User: What is the target, and where does this antibody Fv sit on it?

Target sequence: MSELQCSRAGCRSAASKQVVWRNPRIHSADREKIWLACDEHVEFLHDYLSDRDFPVTVRDGVPS

Starting Fv: VH: EVQLVESGGGLVQPGGSLRLSCAASGFTFIEYGYHWVRQAPGKGLEWVASIIPELGDTYYADSVKGRFTISADTSKNTAYLQMNSLRAEDTAVYYCARSNSPEPFIHLDLKYWGQGTLVTVSS VL: DIQMTQSPSSLSASVGDRVTITCRASQSIEYSLAWYQQKPGKAPKLLIYSADELLSGVPSRFSGSRSGTDFTLTISSLQPEDFATYYCQQDDNWPYTFGQGTKVEIK

Predicted starting complex, target first:
Amino acid sequence: MSELQCSRAGCRSAASKQVVWRNPRIHSADREKIWLACDEHVEFLHDYLSDRDFPVTVRDGVPS
Amino acid sequence: EVQLVESGGGLVQPGGSLRLSCAASGFTFIEYGYHWVRQAPGKGLEWVASIIPELGDTYYADSVKGRFTISADTSKNTAYLQMNSLRAEDTAVYYCARSNSPEPFIHLDLKYWGQGTLVTVSS
Amino acid sequence: DIQMTQSPSSLSASVGDRVTITCRASQSIEYSLAWYQQKPGKAPKLLIYSADELLSGVPSRFSGSRSGTDFTLTISSLQPEDFATYYCQQDDNWPYTFGQGTKVEIK
Repeated sequence: MSELQCSRAGCRSAASKQVVWRNPRIHSADREKIWLACDEHVEFLHDYLSDRDFPVTVRDGVPS
Repeated sequence: EVQLVESGGGLVQPGGSLRLSCAASGFTFIEYGYHWVRQAPGKGLEWVASIIPELGDTYYADSVKGRFTISADTSKNTAYLQMNSLRAEDTAVYYCARSNSPEPFIHLDLKYWGQGTLVTVSS
Repeated sequence: DIQMTQSPSSLSASVGDRVTITCRASQSIEYSLAWYQQKPGKAPKLLIYSADELLSGVPSRFSGSRSGTDFTLTISSLQPEDFATYYCQQDDNWPYTFGQGTKVEIK
């Protein structure tokens, strides 16, 4: 994996968003876990985490 | 080095129970998914169950749902498979495997496997 | 559930032959496919992930490709150590189903 790609299994699209999340039962409040997402899958990845009641936000762009 | 060591297999009667353990070392346990894959003698591979401790997620094959329970104890770096109501068709070598990547939606990619533990269900 | 239909179930080949094994998914799984090699009495060994990505340390004679829902593992020049059973597995969604396996035997 030499490219910043969407985290959805089987997707090869370039990531354009960051889904930033944590599991408050095991992560400190300042921990940021990041799932990279393309425009097509950002909602799926966000909702997966949101459905578990994890804090989650979407950040535009990818890490430099 | 990454290591996975299964234990707990043995001979058991139909209707009985066993608990398999997968002791993990060489990496940060909570950051990965753990998977049980079984292989009946002379047969192919069958995915059985998965746990993603960081997400709190568990998944089961239909053939074992309701009878098997996958769990993890992060204080012991160990995943477990509790197998109840065992049947002859559950006879297999049970492998524990870890994904290559910590993220469950990037790839399952079972790069790391234990040696397997044999479960025989017979009267 | 996503069914993985693997073919052939077995084949015989000579050292140096080009060997092709296929898997067909019952629905789109994009590139969510891995190939494993297994020798008798051993755990499976990952060869290829993401349909066509060769795992580091795996010989370059192994390659994978995708055409729609059809996936191919190719061994460009079969070696004596390649006699084994090969499995595909989809990792798009649970249940994470395997193909039935292909046994490659020396002719």

Model: The target is acetone carboxylase from Actinomycetes, possibly just one domain of it. The site combines an aromatic surface (Trp21, Trp35, Tyr48), neighbouring Lys33 and Arg52, and loops carrying Arg8, Arg12, Ile26 and His27. All structures and binding effects here are predicted from computed models, not measured.

Antibody residues are marked HC or LC for the heavy or light chain, and unmarked residues are the target's. Numbering runs sequentially along each chain.

User: Does HC Phe105→Arg improve binding, or is it a liability?

Model: Neither; it's predicted to be neutral. In CDR-H3, the phenylalanine rests against Phe44 and Tyr48, while arginine keeps only the Tyr48 contact. The ring seems dispensable, and the starting design stays.

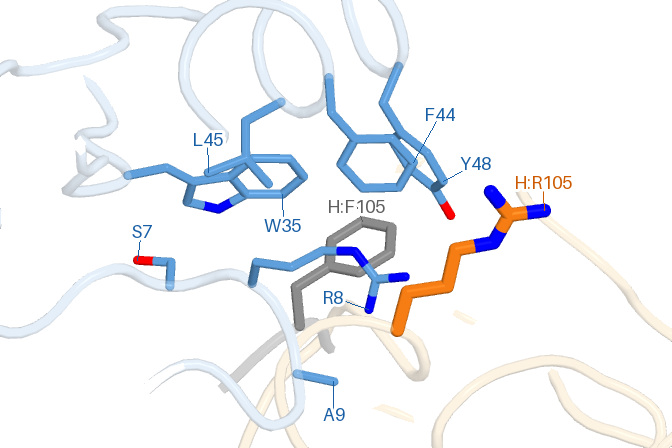
HC Phe105→Arg, with the old side chain gray, the new one orange, and target residues including Phe44 and Tyr48 blue. Throughout, dashed lines are the polar contacts of just the one model drawn; the text counts only contacts that most of the models share.

User: Compared with the best design so far, does the HC Leu108→Arg mutant have improved binding?

Model: Yes, predicted binding improves, and the swap is kept. Neither residue at this CDR-H3 position touches the target consistently. HC Phe105 gains a contact with Arg8, so the loop may settle differently, but the contacts offer no direct explanation.

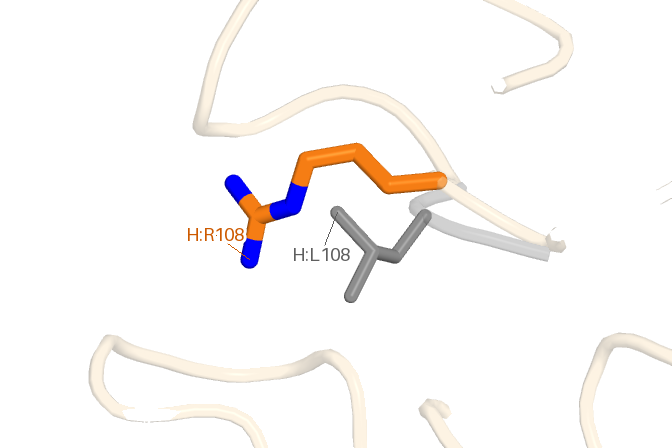
HC Leu108→Arg, with no target residue near enough to show.

User: Is the mutant with HC Leu55→Asn, HC Pro104→Glu and LC Tyr49→Phe better, worse or the same?

Model: Far worse in the prediction, so it is dropped. It cannot be placed reliably on the target, leaving its contacts unknown. Of the original residues, only HC Leu55 in CDR-H2 has steady contacts, nestling against Trp21, Trp35 and Tyr48. Polar asparagine plausibly suits that aromatic patch poorly, though the other swaps may share the blame.

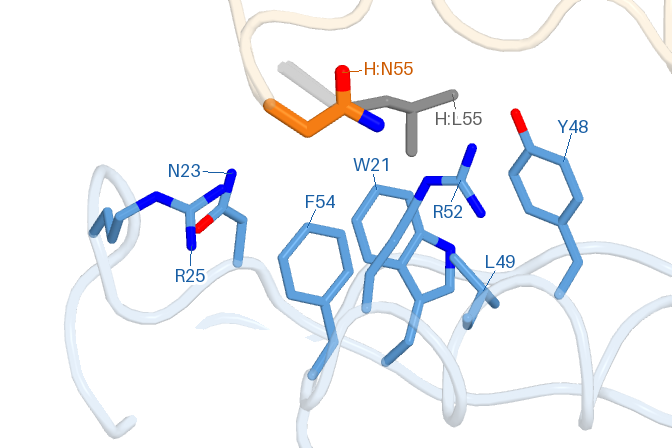
HC Leu55→Asn, overlaid on the earlier design's pose, near Trp21, Tyr48 and Arg52.

User: I'm deciding whether to order HC Gly56→Glu with HC Phe105→Arg. Does it bind better or worse than the best design so far?

Model: Better; predicted binding improves, and both swaps carry forward. Where glycine has no lasting contact, HC Glu56 in CDR-H2 hydrogen-bonds to Asn23 and forms a salt bridge with Arg25. HC Arg105 only grazes the target, giving up the phenylalanine's packing on Arg8, Phe44, Leu45 and Tyr48 and its backbone bond with Ala9. HC Glu54 also loses contact with Ile26. Since the arginine alone is neutral in the starting design, the glutamate is the likelier contributor, but it is never tested alone.

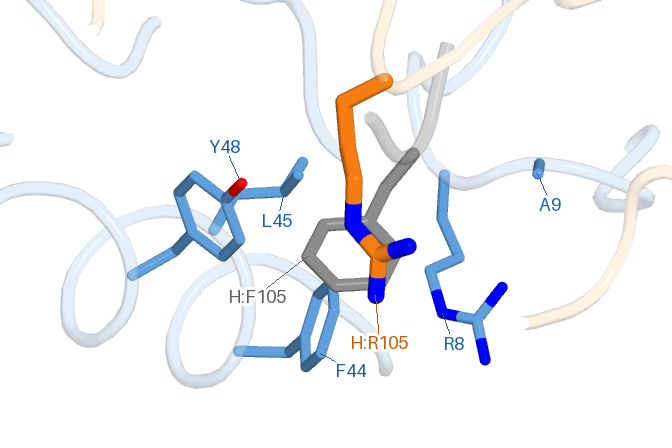
HC Phe105→Arg beside Arg8, Ala9, Phe44, Leu45 and Tyr48.

User: Characterise the binding outcome of LC Tyr31→Gln.

Model: Impaired binding is predicted, so tyrosine stays in CDR-L1. Its ring lies against Arg12. Glutamine touches both Gly10 and Arg12, and LC Glu53 gains a salt bridge to Arg12, so the contacts don't explain the decline. Perhaps an aromatic face suits arginine's flat, charged group better than an amide does.

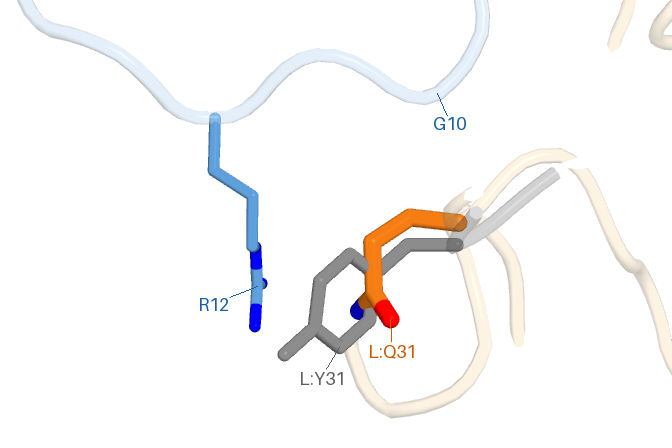
LC Tyr31→Gln beside Gly10 and Arg12.

User: Classify binding after HC Asp57→Ala plus LC Glu53→Asn as increased, decreased or unchanged.

Model: Decreased, as modelled, and the pair is set aside. HC Asp57 hydrogen-bonds to Tyr48 and pairs with Arg52 on the target's helix, and alanine can do neither. HC Glu56 also loses its bond to Asn23, although HC Glu103 gains packing on Trp35. LC position 53 only skims Arg12 either way, so the missing aspartate is the more plausible cause.

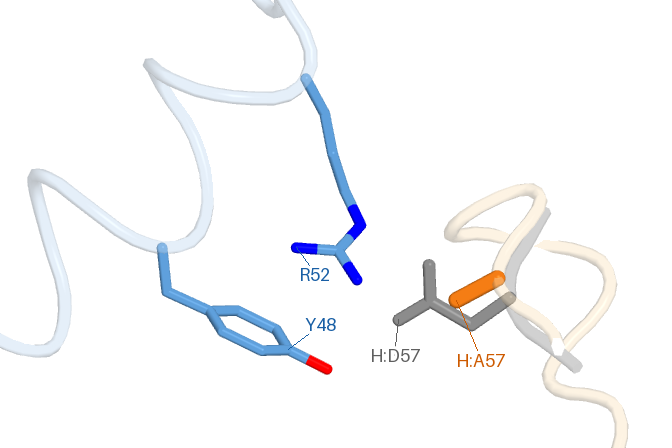
HC Asp57→Ala beside Tyr48 and Arg52.

User: Does HC Glu54→His with HC Glu103→Trp improve binding, or is it a liability?

Model: It's a large predicted liability, and neither swap is kept. HC Glu54 forms a salt bridge with Lys33 and a hydrogen bond with His27. Histidine loses both, retaining the Trp21 packing and a backbone bond to Asn23. HC Glu103 hydrogen-bonds to Trp35, whereas its replacement finds no stable partner, and HC Glu56 loses its Asn23 bond. Either swap could be costly.

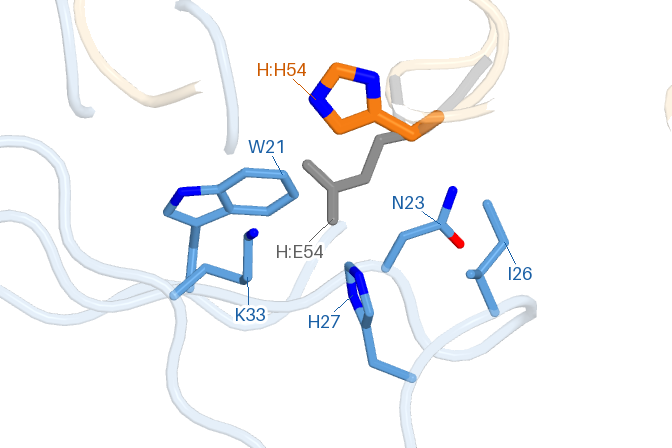
HC Glu54→His among Trp21, Asn23, His27 and Lys33.

User: Against the best design so far, does HC Ile106→Lys have improved binding?

Model: No, predicted binding is on a par, so isoleucine stays. Lysine keeps the packing against Ser7 and adds hydrogen bonds to Gln5 and the backbones of Ser7 and Cys11. Its CDR-H3 neighbours gain contacts too, but HC Glu54 and HC Leu55 lose some packing. Those losses, or the cost of taking lysine out of water, may cancel the gains.

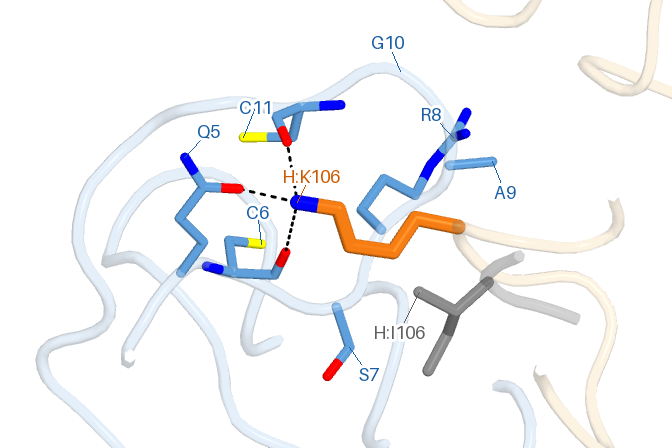
HC Ile106→Lys near Gln5, Ser7 and Cys11.

User: Is HC Ile30→Glu with HC Glu54→Leu better, worse or the same?

Model: Far worse by prediction, and the mutant is discarded. In CDR-H1, glutamate loses the isoleucine's hydrophobic contact with Ile26. HC Leu54 still lies against Trp21 and His27 but cannot make the side-chain bonds to His27 and Lys33. HC Glu103 picks up a salt bridge to Lys33, apparently without making up the loss. This again suggests that HC Glu54 matters, though the two swaps aren't separated.

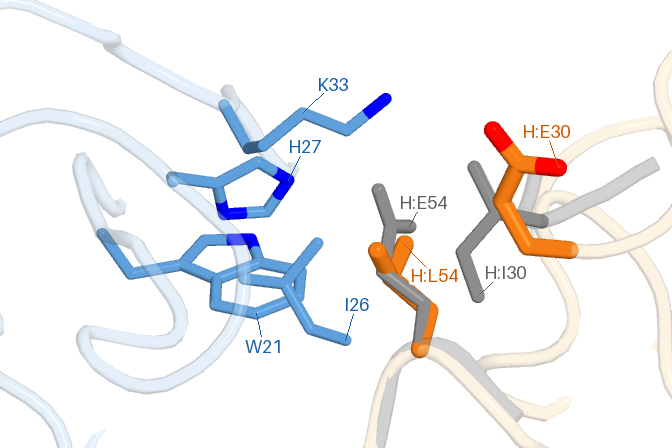
HC Glu54→Leu and HC Ile30→Glu with Trp21, Ile26, His27 and Lys33.

User: I'm considering ordering the mutant with LC Ser32→Ala, LC Glu53→Asn and LC Asp92→Tyr. Does it bind better or worse?

Model: Better; modelled binding improves, and all three swaps join the best design so far. In CDR-L3, LC Tyr92 trades the aspartate's salt bridge with Arg8 for packing on Arg8 and Ala9 and a backbone hydrogen bond to Arg8. LC Ala32 loses the serine's bond to Gly10, while LC position 53 still only brushes Arg12.

Nearby, LC Tyr31 gains a backbone bond with Gly10 and LC Asn93 bonds to Arg8, though HC Glu54 packs less on Lys33. A closer fit to this target loop may outweigh an exposed salt bridge, but no single swap can take the credit.

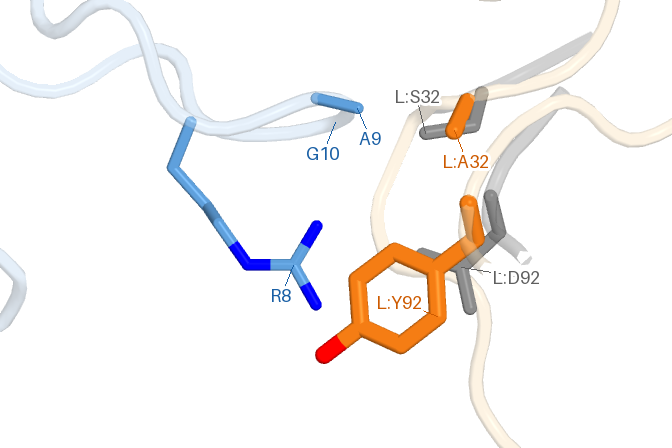
LC Asp92→Tyr and LC Ser32→Ala beside Arg8, Ala9 and Gly10.

User: Characterise the outcome of HC Arg105→Thr with LC Asn53→Glu.

Model: Essentially unchanged binding is predicted, so neither is adopted. The arginine merely brushes Ser7 and Trp35, while threonine meets Phe44 and Leu45 and makes a backbone bond with Ala9. The restored LC Glu53 remains at the fringe of Arg12. The extra contacts bring no evident net benefit.

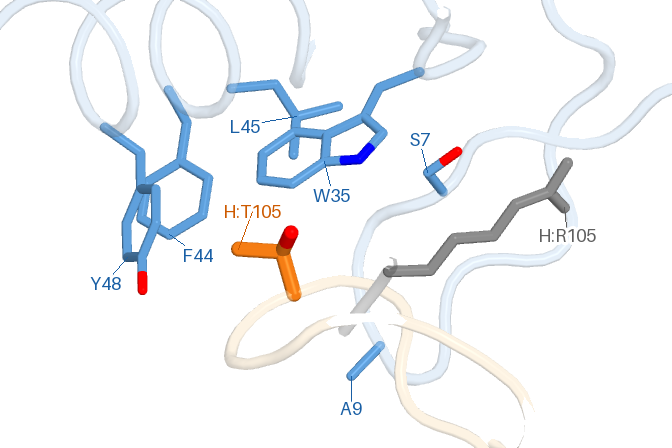
HC Arg105→Thr near Ala9, Phe44 and Leu45, with the old binder overlaid on the new pose.

User: Is binding increased, decreased or unchanged with HC Glu54→Trp plus HC Ile106→Tyr?

Model: Greatly decreased in the prediction, so both are dropped. HC Trp54 leans on Trp21 and Trp35 but forfeits the bonds to His27 and Lys33. Neighbouring HC Glu56 and HC Asp57 lose their hydrogen bonds to Asn23 and Tyr48, suggesting that the bulky ring disturbs CDR-H2. HC Tyr106 contacts Arg8 and Ala9 instead of Tyr48, and may also contribute.

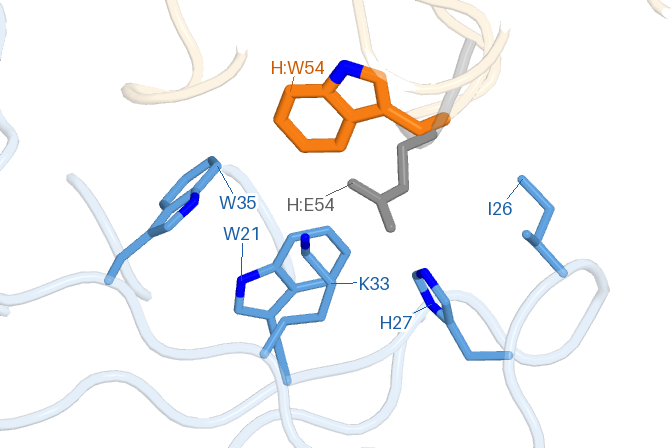
HC Glu54→Trp among Trp21, His27, Lys33 and Trp35.

User: Does HC Ile106→Ser improve binding, or is it a liability?

Model: Neither; the computed effect is neutral, and isoleucine remains. The smaller serine gives up the Tyr48 contact and hardly reaches Ala9, so hydrophobic bulk here seems to add little.

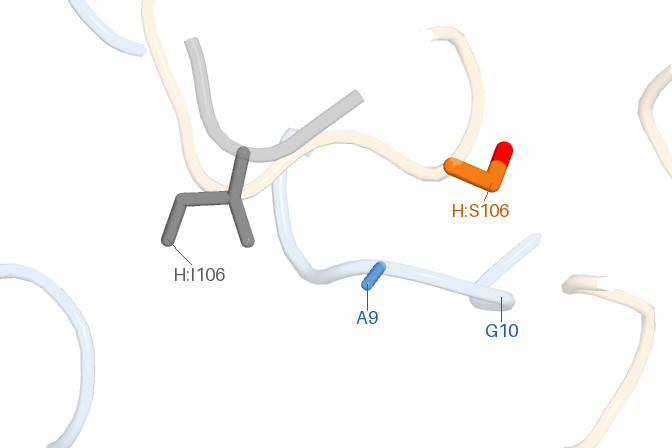
HC Ile106→Ser near Ala9 and Gly10, with the old binder overlaid on the new pose.

User: Does the mutant with LC Tyr31→Phe, LC Ser50→Leu and LC Tyr92→His improve on the best design so far?

Model: No, expected binding is on a par, and nothing carries forward. LC Phe31 preserves the tyrosine's contacts with Gly10 and Arg12, consistent with the ring mattering more than its hydroxyl. LC Leu50 exchanges a backbone bond to Arg12 for packing on Gly10 and Arg12. LC His92 stays against Arg8 and hydrogen-bonds to it and to the Ala9 backbone, while LC Glu30 gains a bond to His41. Offsetting effects remain possible.

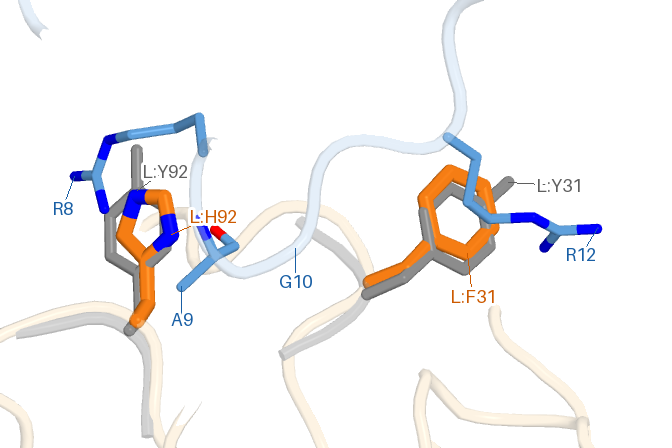
LC Tyr92→His and LC Tyr31→Phe with Arg8, Ala9, Gly10 and Arg12.

User: Is HC His107→Ser with LC Asp52→Trp better, worse or the same?

Model: About the same, as modelled, so neither is kept. The serine loses only a faint contact with Ala9. In CDR-L2, tryptophan replaces the aspartate's salt bridge to Arg12 with packing, suggesting that this arginine accepts either an acid or a ring.

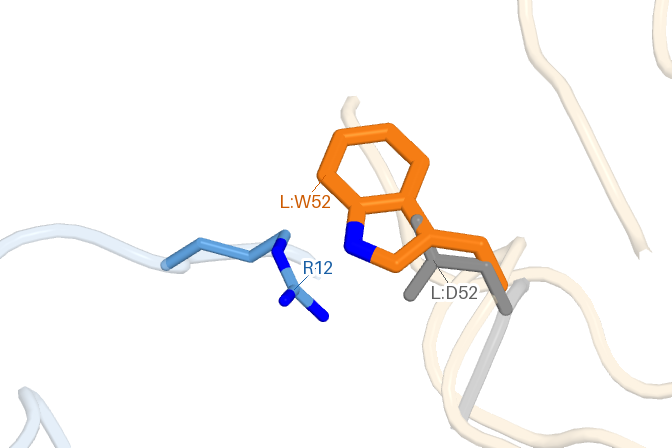
LC Asp52→Trp beside Arg12.

User: Before I order HC Arg105→Gly, does it bind better or worse?

Model: Neither; it's predicted to be about the same, and arginine stays. Arginine only skims Ser7 and Trp35, and glycine still skims Trp35. The side chain appears to do little at the interface.

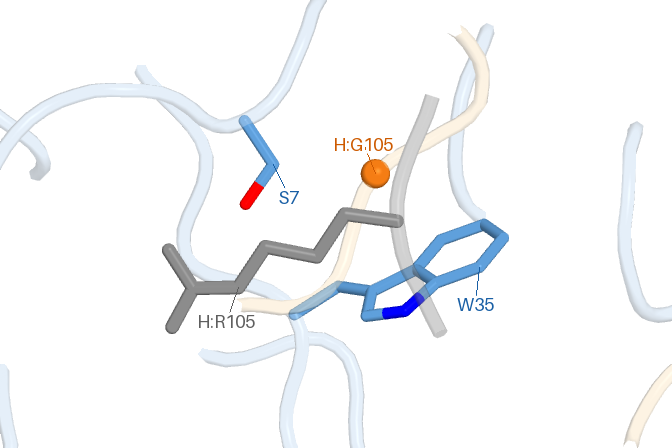
HC Arg105→Gly near Ser7 and Trp35.

User: Characterise the binding outcome of HC Pro104→Ala.

Model: Binding is predicted to be roughly unchanged, so proline stays. Its backbone hydrogen bond to Trp35 fades to a glancing contact with alanine. Neither that bond nor proline's rigidity seems essential.

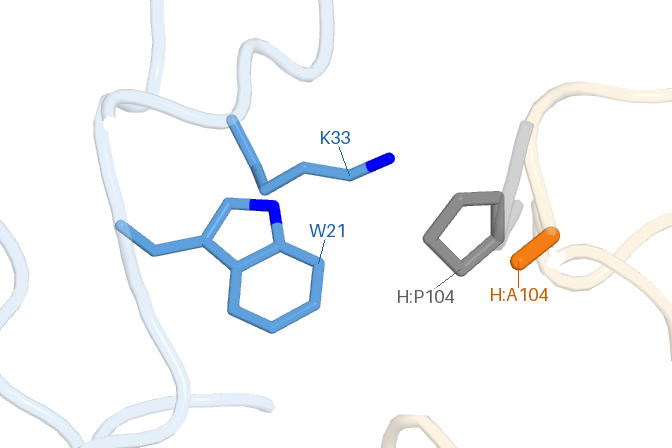
HC Pro104→Ala near Trp21 and Lys33.

User: Which design is best overall?

Model: It is the one carrying HC Gly56→Glu, HC Phe105→Arg, HC Leu108→Arg, LC Ser32→Ala, LC Glu53→Asn and LC Asp92→Tyr. Its predicted binding is far better than the starting design's, with moderate confidence in the modelled interface.

Final Fv: VH: EVQLVESGGGLVQPGGSLRLSCAASGFTFIEYGYHWVRQAPGKGLEWVASIIPELEDTYYADSVKGRFTISADTSKNTAYLQMNSLRAEDTAVYYCARSNSPEPRIHRDLKYWGQGTLVTVSS VL: DIQMTQSPSSLSASVGDRVTITCRASQSIEYALAWYQQKPGKAPKLLIYSADNLLSGVPSRFSGSRSGTDFTLTISSLQPEDFATYYCQQDYNWPYTFGQGTKVEIK

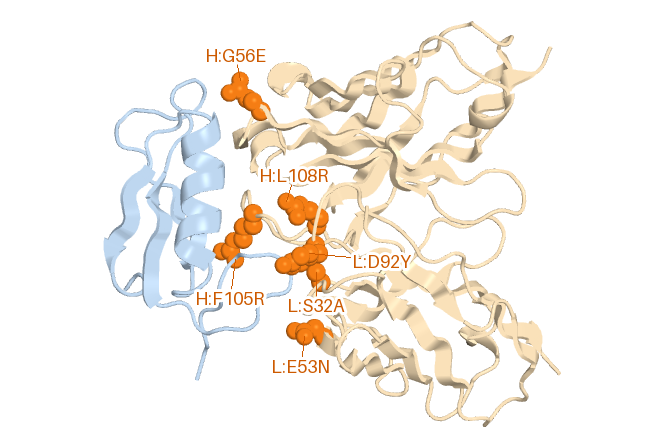
The final complex, with the target pale blue, the binder pale orange, and side chains that differ from the start as orange spheres.

User: What does this target want from a binder?

Model: The predictions favor an acidic CDR-H2 around a hydrophobic anchor. HC Glu54 meets His27 and Lys33, HC Glu56 meets Asn23 and Arg25, and HC Asp57 meets Tyr48 and Arg52, while HC Leu55 sits against Trp21, Trp35 and Tyr48. HC Ile30 and the untested HC Tyr59 add contacts with Ile26 and the helix, respectively.

Along the loop from Arg8 to Arg12, they favor rings at LC positions 31 and 92, supported by backbone hydrogen bonds. CDR-H3 is more forgiving: HC positions 104 to 107 each accept a small residue, and extra contacts there need not improve predicted binding.

They argue against making HC Leu55 polar, removing the acid of HC Asp57, putting glutamine at LC position 31, and especially replacing HC Glu54, since every mutant lacking it fares far worse. Those HC warnings are inferences, as each comes from mutants with more than one swap.